# Mutating a nanobody against an Acinetobacter TonB domain protein

The target is a TonB domain protein from Acinetobacter: MKKTILLGLVLSSLACTNLYSQDLDSIVNKNIPNESGSAQGQDDALLIVKKYKDTYQKEILNAWDVPANSAGTIARVRVLLTDKGELDQIIFLNEISKEFKLSIEQAIKKSTPFTLPENTIIRKMARNLTINFKAT

The starting nanobody, numbered sequentially rather than by an antibody scheme: EVQLVESGGGLVQPGGSLRLSCAASGFIFIAYDMSWVRQAPGKGLEWIGRIDIDGITDYNPSLKSLVTISRDNSKNTLYLQMNSLRAEDTATYYCARNDFDRYYGMDIWGQGTTVTVSS

Co-folded model of the target and the binder:
Amino acid sequence: MKKTILLGLVLSSLACTNLYSQDLDSIVNKNIPNESGSAQGQDDALLIVKKYKDTYQKEILNAWDVPANSAGTIARVRVLLTDKGELDQIIFLNEISKEFKLSIEQAIKKSTPFTLPENTIIRKMARNLTINFKAT
Amino acid sequence: EVQLVESGGGLVQPGGSLRLSCAASGFIFIAYDMSWVRQAPGKGLEWIGRIDIDGITDYNPSLKSLVTISRDNSKNTLYLQMNSLRAEDTATYYCARNDFDRYYGMDIWGQGTTVTVSS
Repeated sequence: MKKTILLGLVLSSLACTNLYSQDLDSIVNKNIPNESGSAQGQDDALLIVKKYKDTYQKEILNAWDVPANSAGTIARVRVLLTDKGELDQIIFLNEISKEFKLSIEQAIKKSTPFTLPENTIIRKMARNLTINFKAT
Repeated sequence: EVQLVESGGGLVQPGGSLRLSCAASGFIFIAYDMSWVRQAPGKGLEWIGRIDIDGITDYNPSLKSLVTISRDNSKNTLYLQMNSLRAEDTATYYCARNDFDRYYGMDIWGQGTTVTVSS
């Protein structure tokens, strides 16, 4: 029996002082659509996921109203979606101003929900995006 | 059976480099973010960094200049490259699978591999 270990990890980021762990049942990955188990099947799945995520990123960035006087600012942002493609969580991975955060949140909210892939494994993979928002 | 097995630890001199490996089995490796965590003797756990399924990394800022995380999905293997090692980098290094539903959660852990930095 494997136990999930609670990790008390304090990141040096200002926003993250909480760590989570729990004893979870193992996640059983059954019936992967990749019949071969080959590198080709994995590469195909990753390519499909990339196509969906590239579309999501383009829509978000096109909806982004870049704040005035912010050139050179970069935000690294993790976007989590529900299983239905609705916005679940936005995680800012570096420190940026409130104005910059708000502009990004608005862009993401305007762009979601997204259409997710139908295959259940590929769908789960497409629910997590990391986007660099660079003001130019 | 879900397993993570670290390897590549050992004795290294200050200023040296070391690459750790983590072999994953029993789950769909390409579907999970993966992390490295370390624990120095007598100290708490310290998160090193995370790599997502697209290969995008996020690091503990205090360690960012020291480490590079990579993954080889064709080999179901996670890597930690460490450079310019110092005595304070002596620790047991663990790989962990990130929880699918909790961004900072880690639900499966390896046994760890020990790195000792000493002249």

Every structure and binding outcome here is a computer prediction, with nothing measured at the bench.

## Candidate 1: G105M

G105M ranks worse than the starting design, which remains the reference (the best design so far). In the binder's CDR3, G105 has no lasting contact with the target, whereas methionine rests against target L7. The pose also moves, so accommodating a long side chain in place of flexible glycine may cost more than the contact returns.

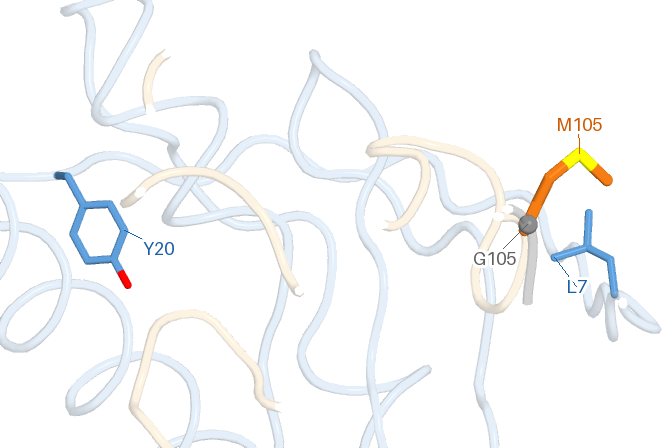
G105M with target L7 and Y20, showing the old side chain in gray, the new one in orange and target residues in blue. Here and below, any dashes link polar atoms that lie close in one sampled model; the text follows the consensus of the predictions, so the two can differ.

## Candidate 2: R102Q

R102Q ranks about level with the reference and is not kept. Neither arginine nor glutamine at this CDR3 position holds a steady contact with the target. Although the pose shifts, the positive charge here appears to contribute little.

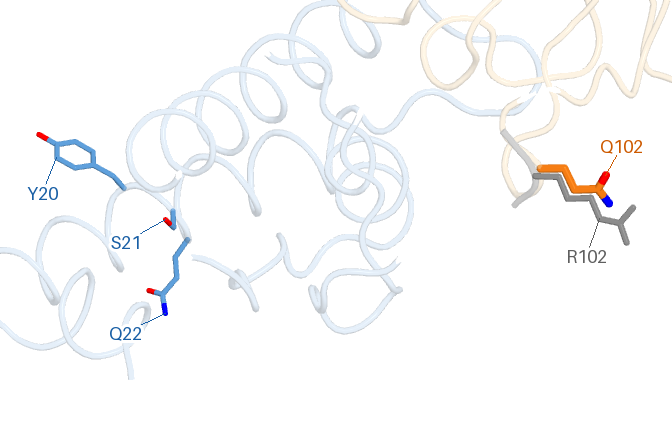
R102Q with target Y20, S21 and Q22.

## Candidate 3: I28D and F100E

The calculation disfavors I28D with F100E, so the reference stands. Beforehand, I28 in CDR1 lies against target I121, and F100 in CDR3 against target K124 and R127. The mutant cannot be placed reliably, leaving its contacts unknown. Glutamate might look suited to two basic neighbors, but both mutations replace nonpolar packing surface with charges that are costly to bury. Either could be responsible.

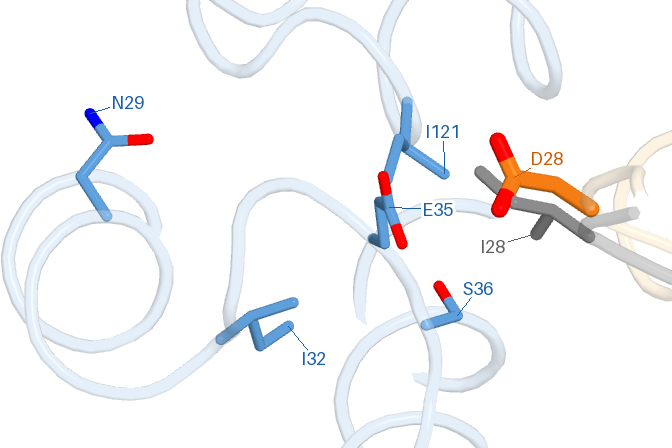
I28D with target N29, I32, E35, S36 and I121.

## Candidate 4: T57L and G105A

T57L with G105A ranks better, and both mutations enter the reference. T57 in CDR2 makes a backbone hydrogen bond to target R76, which leucine only grazes. A105, like the glycine before it, has no steady partner.

As the pose shifts, binder I28 gains packing against target E35 and binder Y32 hydrogen-bonds to target K124, while binder D52 loses its salt bridge to target R78. The benefit seems indirect and cannot be assigned to either mutation alone.

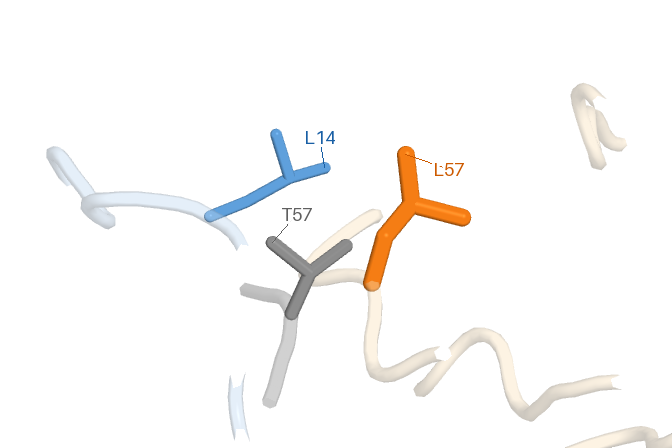
T57L with target L14.

## Candidate 5: F100H

F100H is favored by the calculation and is carried forward. Phenylalanine leans on target K124 and R127, while histidine keeps the K124 contact and adds a backbone hydrogen bond to target N128. The binder also resettles, restoring the salt bridge from its D52 to target R78. The smaller, more polar ring may allow a seating that suits both CDR2 and CDR3.

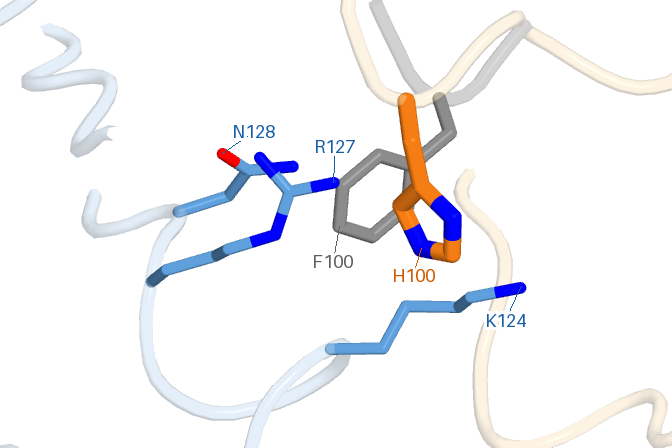
F100H with target K124, R127 and N128.

## Candidate 6: D101W and Y103Q

Together, D101W and Y103Q rank far worse and are dropped. In CDR3, D101 forms a salt bridge with target R127, and Y103 covers target R78, I91 and L93. Tryptophan merely brushes target K124 and R127, and glutamine hardly reaches target R78 and I91.

In the altered pose, the binder's I30 backbone and N76 gain hydrogen bonds to target Q42, but its H100 loses the backbone bond to target N128. Losing a charge pair and broad aromatic packing probably outweighs the gains.

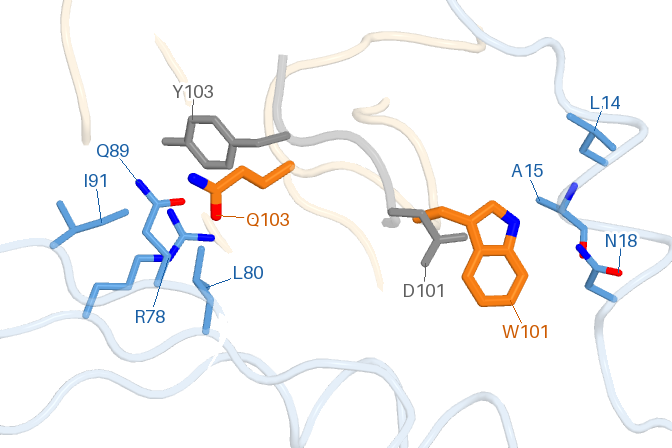
D101W and Y103Q, with the old binder laid onto the new pose, near target residues including R78, L80 and I91.

## Candidate 7: D52K

D52K is strongly disfavored, leaving the reference unchanged. This CDR2 aspartate links two target strand residues, through a salt bridge to R78 and a hydrogen bond to T130. With lysine, no dependable pose emerges. A likely reason is repulsion, since the mutation adds a positive charge where binder R50 already sits close to target R78.

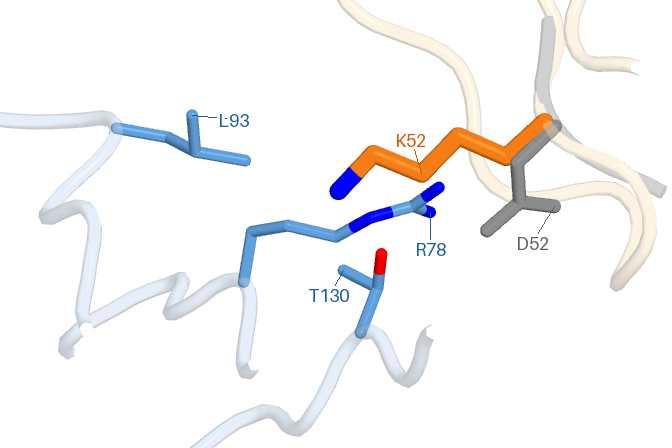
D52K laid onto the earlier design's pose, with target R78, L93 and T130.

## Candidate 8: I28L and D58Q

Combining I28L and D58Q leaves the ranking essentially unchanged, and neither is adopted. Binder I28 packs against target E35 and I121, whereas leucine only skims target P33 and I121. In CDR2, D58 trades its salt bridge with target R76 for glutamine's faint contact with target L93. Binder L57 gains a backbone hydrogen bond to that same arginine, which may offset the losses.

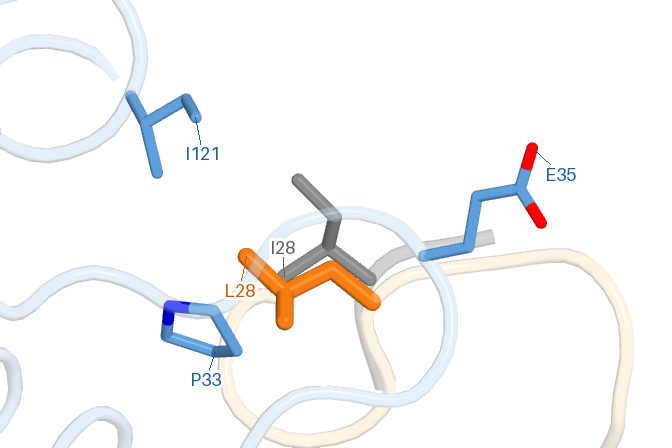
I28L with target P33, E35 and I121.

## Candidate 9: D54K and Y104P

D54K with Y104P ranks far below the reference and is discarded. D54 in CDR2 pairs with K53 on a target helix, and Y104 in CDR3 lightly touches target I91. The mutant has no trustworthy pose. Lysine could repel target K53, and proline could distort CDR3 by restricting its backbone, but the two effects cannot be separated.

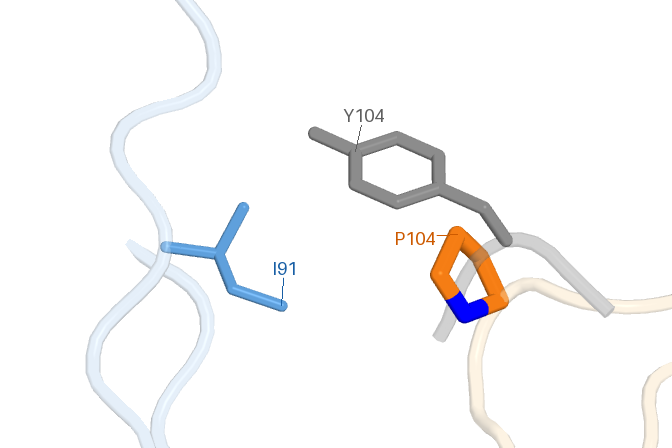
Y104P laid onto the earlier design's pose, with target I91.

## Candidate 10: R50S and Y104D

The calculation strongly disfavors R50S with Y104D, and the reference holds. Serine removes the like-charge pairing of binder R50 with target R78, while aspartate gives up the light touch of binder Y104 on target I91. Neither new residue engages the target steadily, and the shifted pose breaks the salt bridge between binder D58 and target R76. The original residues may support the loops, so relieving an apparent repulsion is no guarantee of improvement.

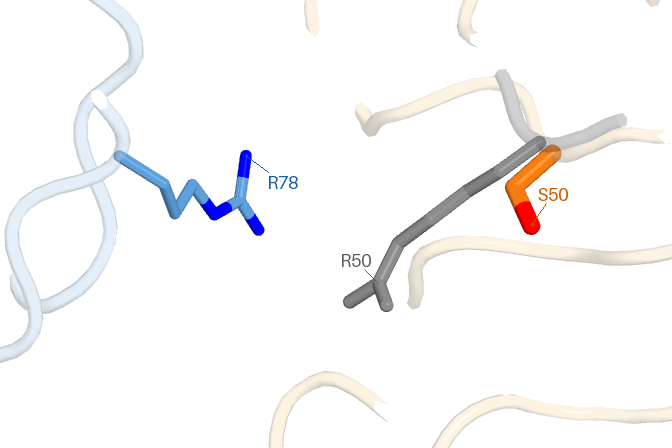
R50S with target R78.

## Candidate 11: D54Y and H100Q

D54Y plus H100Q ranks much worse and is not retained. Binder Y54 replaces the salt bridge to target K53 with packing against target L46 and K50 and hydrogen bonds to their backbones. Binder Q100 still meets target K124 but lacks histidine's backbone bond to target N128.

With the change in pose, binder D52 loses target R78 and T130, and binder I56 also comes off that threonine. The new helix contacts appear to be poor compensation for these strand contacts.

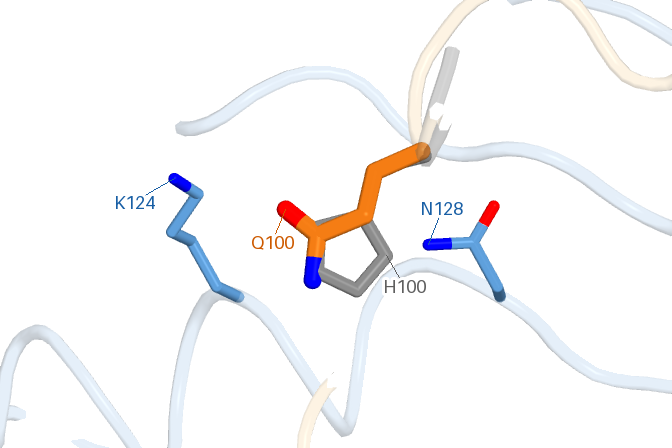
H100Q with target K124 and N128, the old binder laid onto the new pose.

## Candidate 12: F27R

F27R is heavily disfavored, so phenylalanine stays. In CDR1, F27 only grazes target E35, while arginine forms a salt bridge with it and packs against both it and target G37. The binder moves, its L57 gaining a backbone hydrogen bond to target R76 and its I28 leaving target I121. Phenylalanine here often supports the CDR1 fold, so the new charge pair may come at the expense of loop shape.

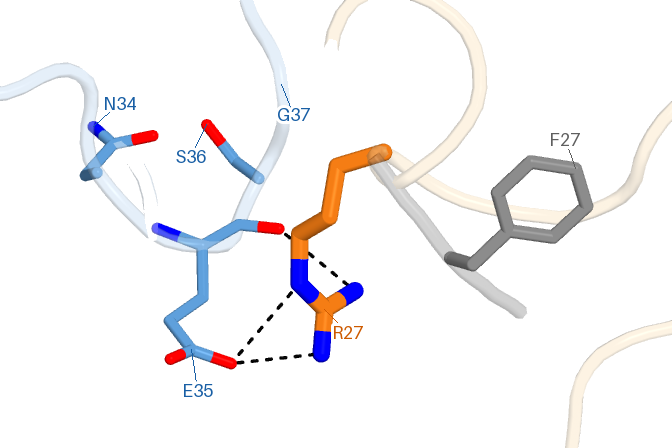
F27R with target N34, E35, S36 and G37, the old binder laid onto the new pose.

## Candidate 13: I30M

I30M ranks far worse and is set aside. Both side chains at this CDR1 position sit against target Q42, L46 and M125, so the contacts do not explain the drop. Possibly the stiffer, branched isoleucine fits these helical residues more snugly than flexible methionine.

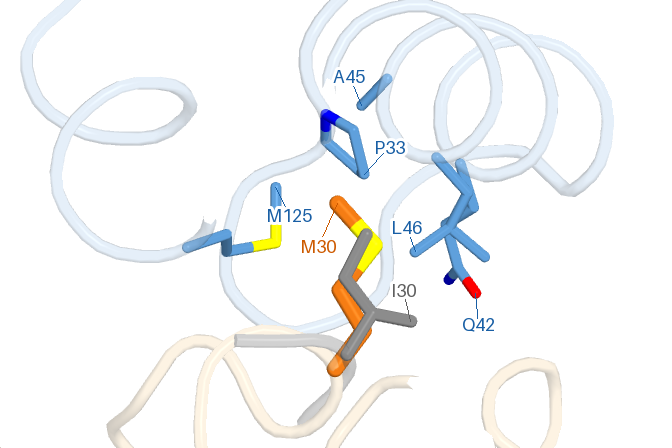
I30M with target P33, Q42, A45, L46 and M125.

## Candidate 14: D52E and H100F

D52E with H100F roughly ties the reference, which stays as it is. Binder E52 preserves aspartate's salt bridge to target R78 and hydrogen bond to target T130. Binder F100 keeps histidine's packing against target K124 and backbone bond to target N128, and also reaches target R127. Despite a shift in pose, keeping an acid and a ring seems enough in this pairing, though opposing effects could be cancelling.

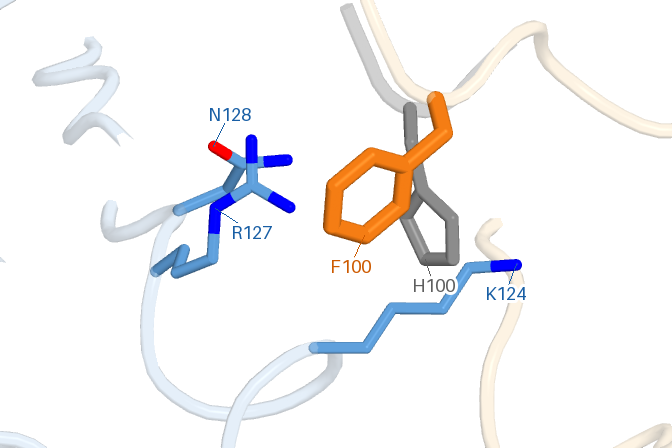
H100F with target K124, R127 and N128, the old binder laid onto the new pose.

## Candidate 15: D33I and I56V

The pair D33I and I56V is strongly disfavored and goes no further. D33 in CDR1 forms a salt bridge with target R78, whereas isoleucine makes only glancing contact with target R78 and N128. In CDR2, valine retains the packing of I56 against target T130.

The pose changes, costing binder D58 its bridge to target R76 and binder H100 its backbone bond to target N128. The missing acid is the likelier cause, although it is not tested alone.

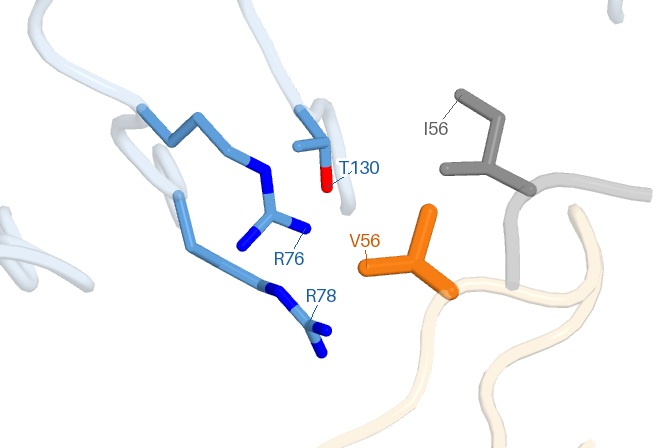
I56V with target R76, R78 and T130.

## Candidate 16: A31V and I53T

A31V with I53T ranks better and becomes the reference. In CDR1, A31 contacts target M125, and the larger valine extends that packing to target K124. In CDR2, I53 also lies against target M125, but threonine leaves it and just brushes target L46 and K53.

The adjusted pose brings binder H100 against target N128 and binder Y104 against target I91. A larger side chain and a smaller one may together seat the loops more closely, though neither can take sole credit.

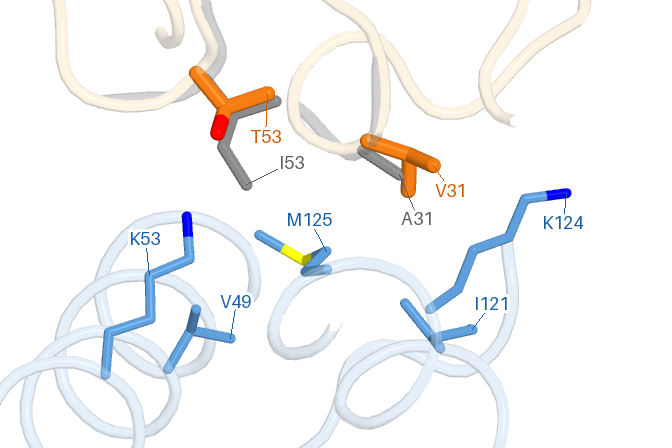
A31V and I53T with target V49, K53, I121, K124 and M125.

## Candidate 17: D52G and H100R

D52G with H100R ranks much worse, and neither is kept. In the reference, binder D52 engages target R78 and T130. Binder H100 nestles against target K124, R127 and N128, hydrogen-bonding to the lysine's backbone and to the asparagine. The mutant yields no reliable pose. Glycine removes the acid and arginine brings positive charge to an already basic patch, so both plausibly contribute.

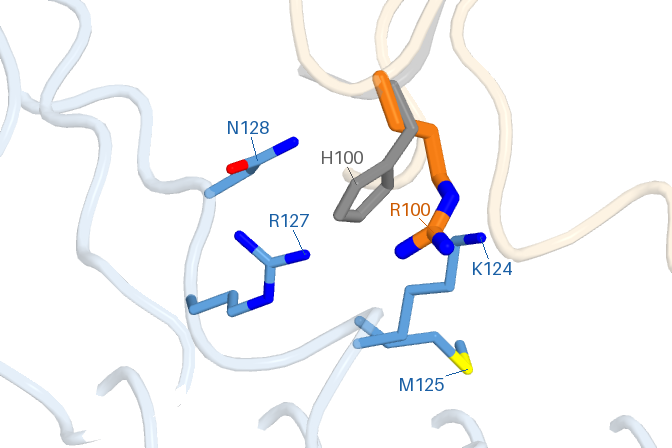
H100R laid onto the earlier design's pose, with target K124, M125, R127 and N128.

## The final design

The overall best is candidate 16, which carries A31V, I53T, T57L, F100H and G105A. It ranks far better than the starting nanobody, and its interface is predicted with confidence.

Its sequence is: EVQLVESGGGLVQPGGSLRLSCAASGFIFIVYDMSWVRQAPGKGLEWIGRIDTDGILDYNPSLKSLVTISRDNSKNTLYLQMNSLRAEDTATYYCARNDHDRYYAMDIWGQGTTVTVSS

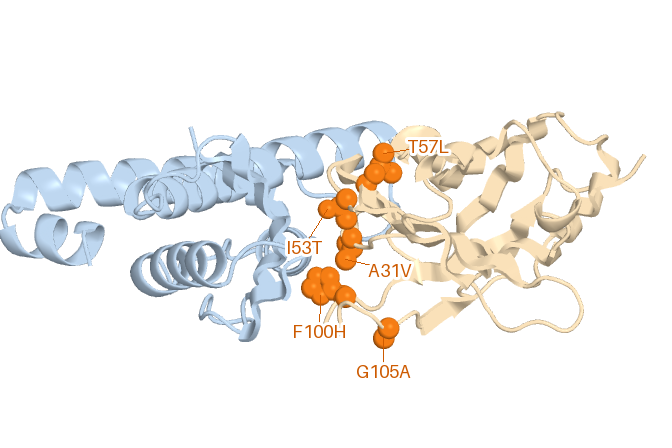
The whole final complex, with the target pale blue, the binder pale orange and the side chains that differ from the start as orange spheres.

## What this target wants from a binder

The predictions favor acids facing the target's basic residues: binder D33 and D52 against target R78, binder D54 against target K53, and binder D101 against target R127. The evidence is cleanest at binder position 52, where lysine alone is strongly disfavored and glutamate is tolerated alongside H100F. The other acids are only changed in double mutants. The bridge from binder D58 to target R76 appears more dispensable.

For packing, the calculation favors branched nonpolar residues in CDR1, with I28, I30 and V31 covering a target surface that includes L46, I121 and M125. In CDR2, I56 rests on target T130, and threonine at 53 is favored together with V31. In CDR3, the preferred designs use rings: histidine at 100, or phenylalanine alongside E52, against target K124, R127 and N128, and tyrosines at 103 and 104 against target I91.

The predictions argue against reversing the binder's interface acids, putting methionine at 30 or 105, or putting arginine at 27. They also suggest caution with binder R50, despite its like-charged neighbor. Extra contacts at a mutated residue are a poor guide on their own, because the favored designs keep most of the existing charge pairs and packing across all three loops.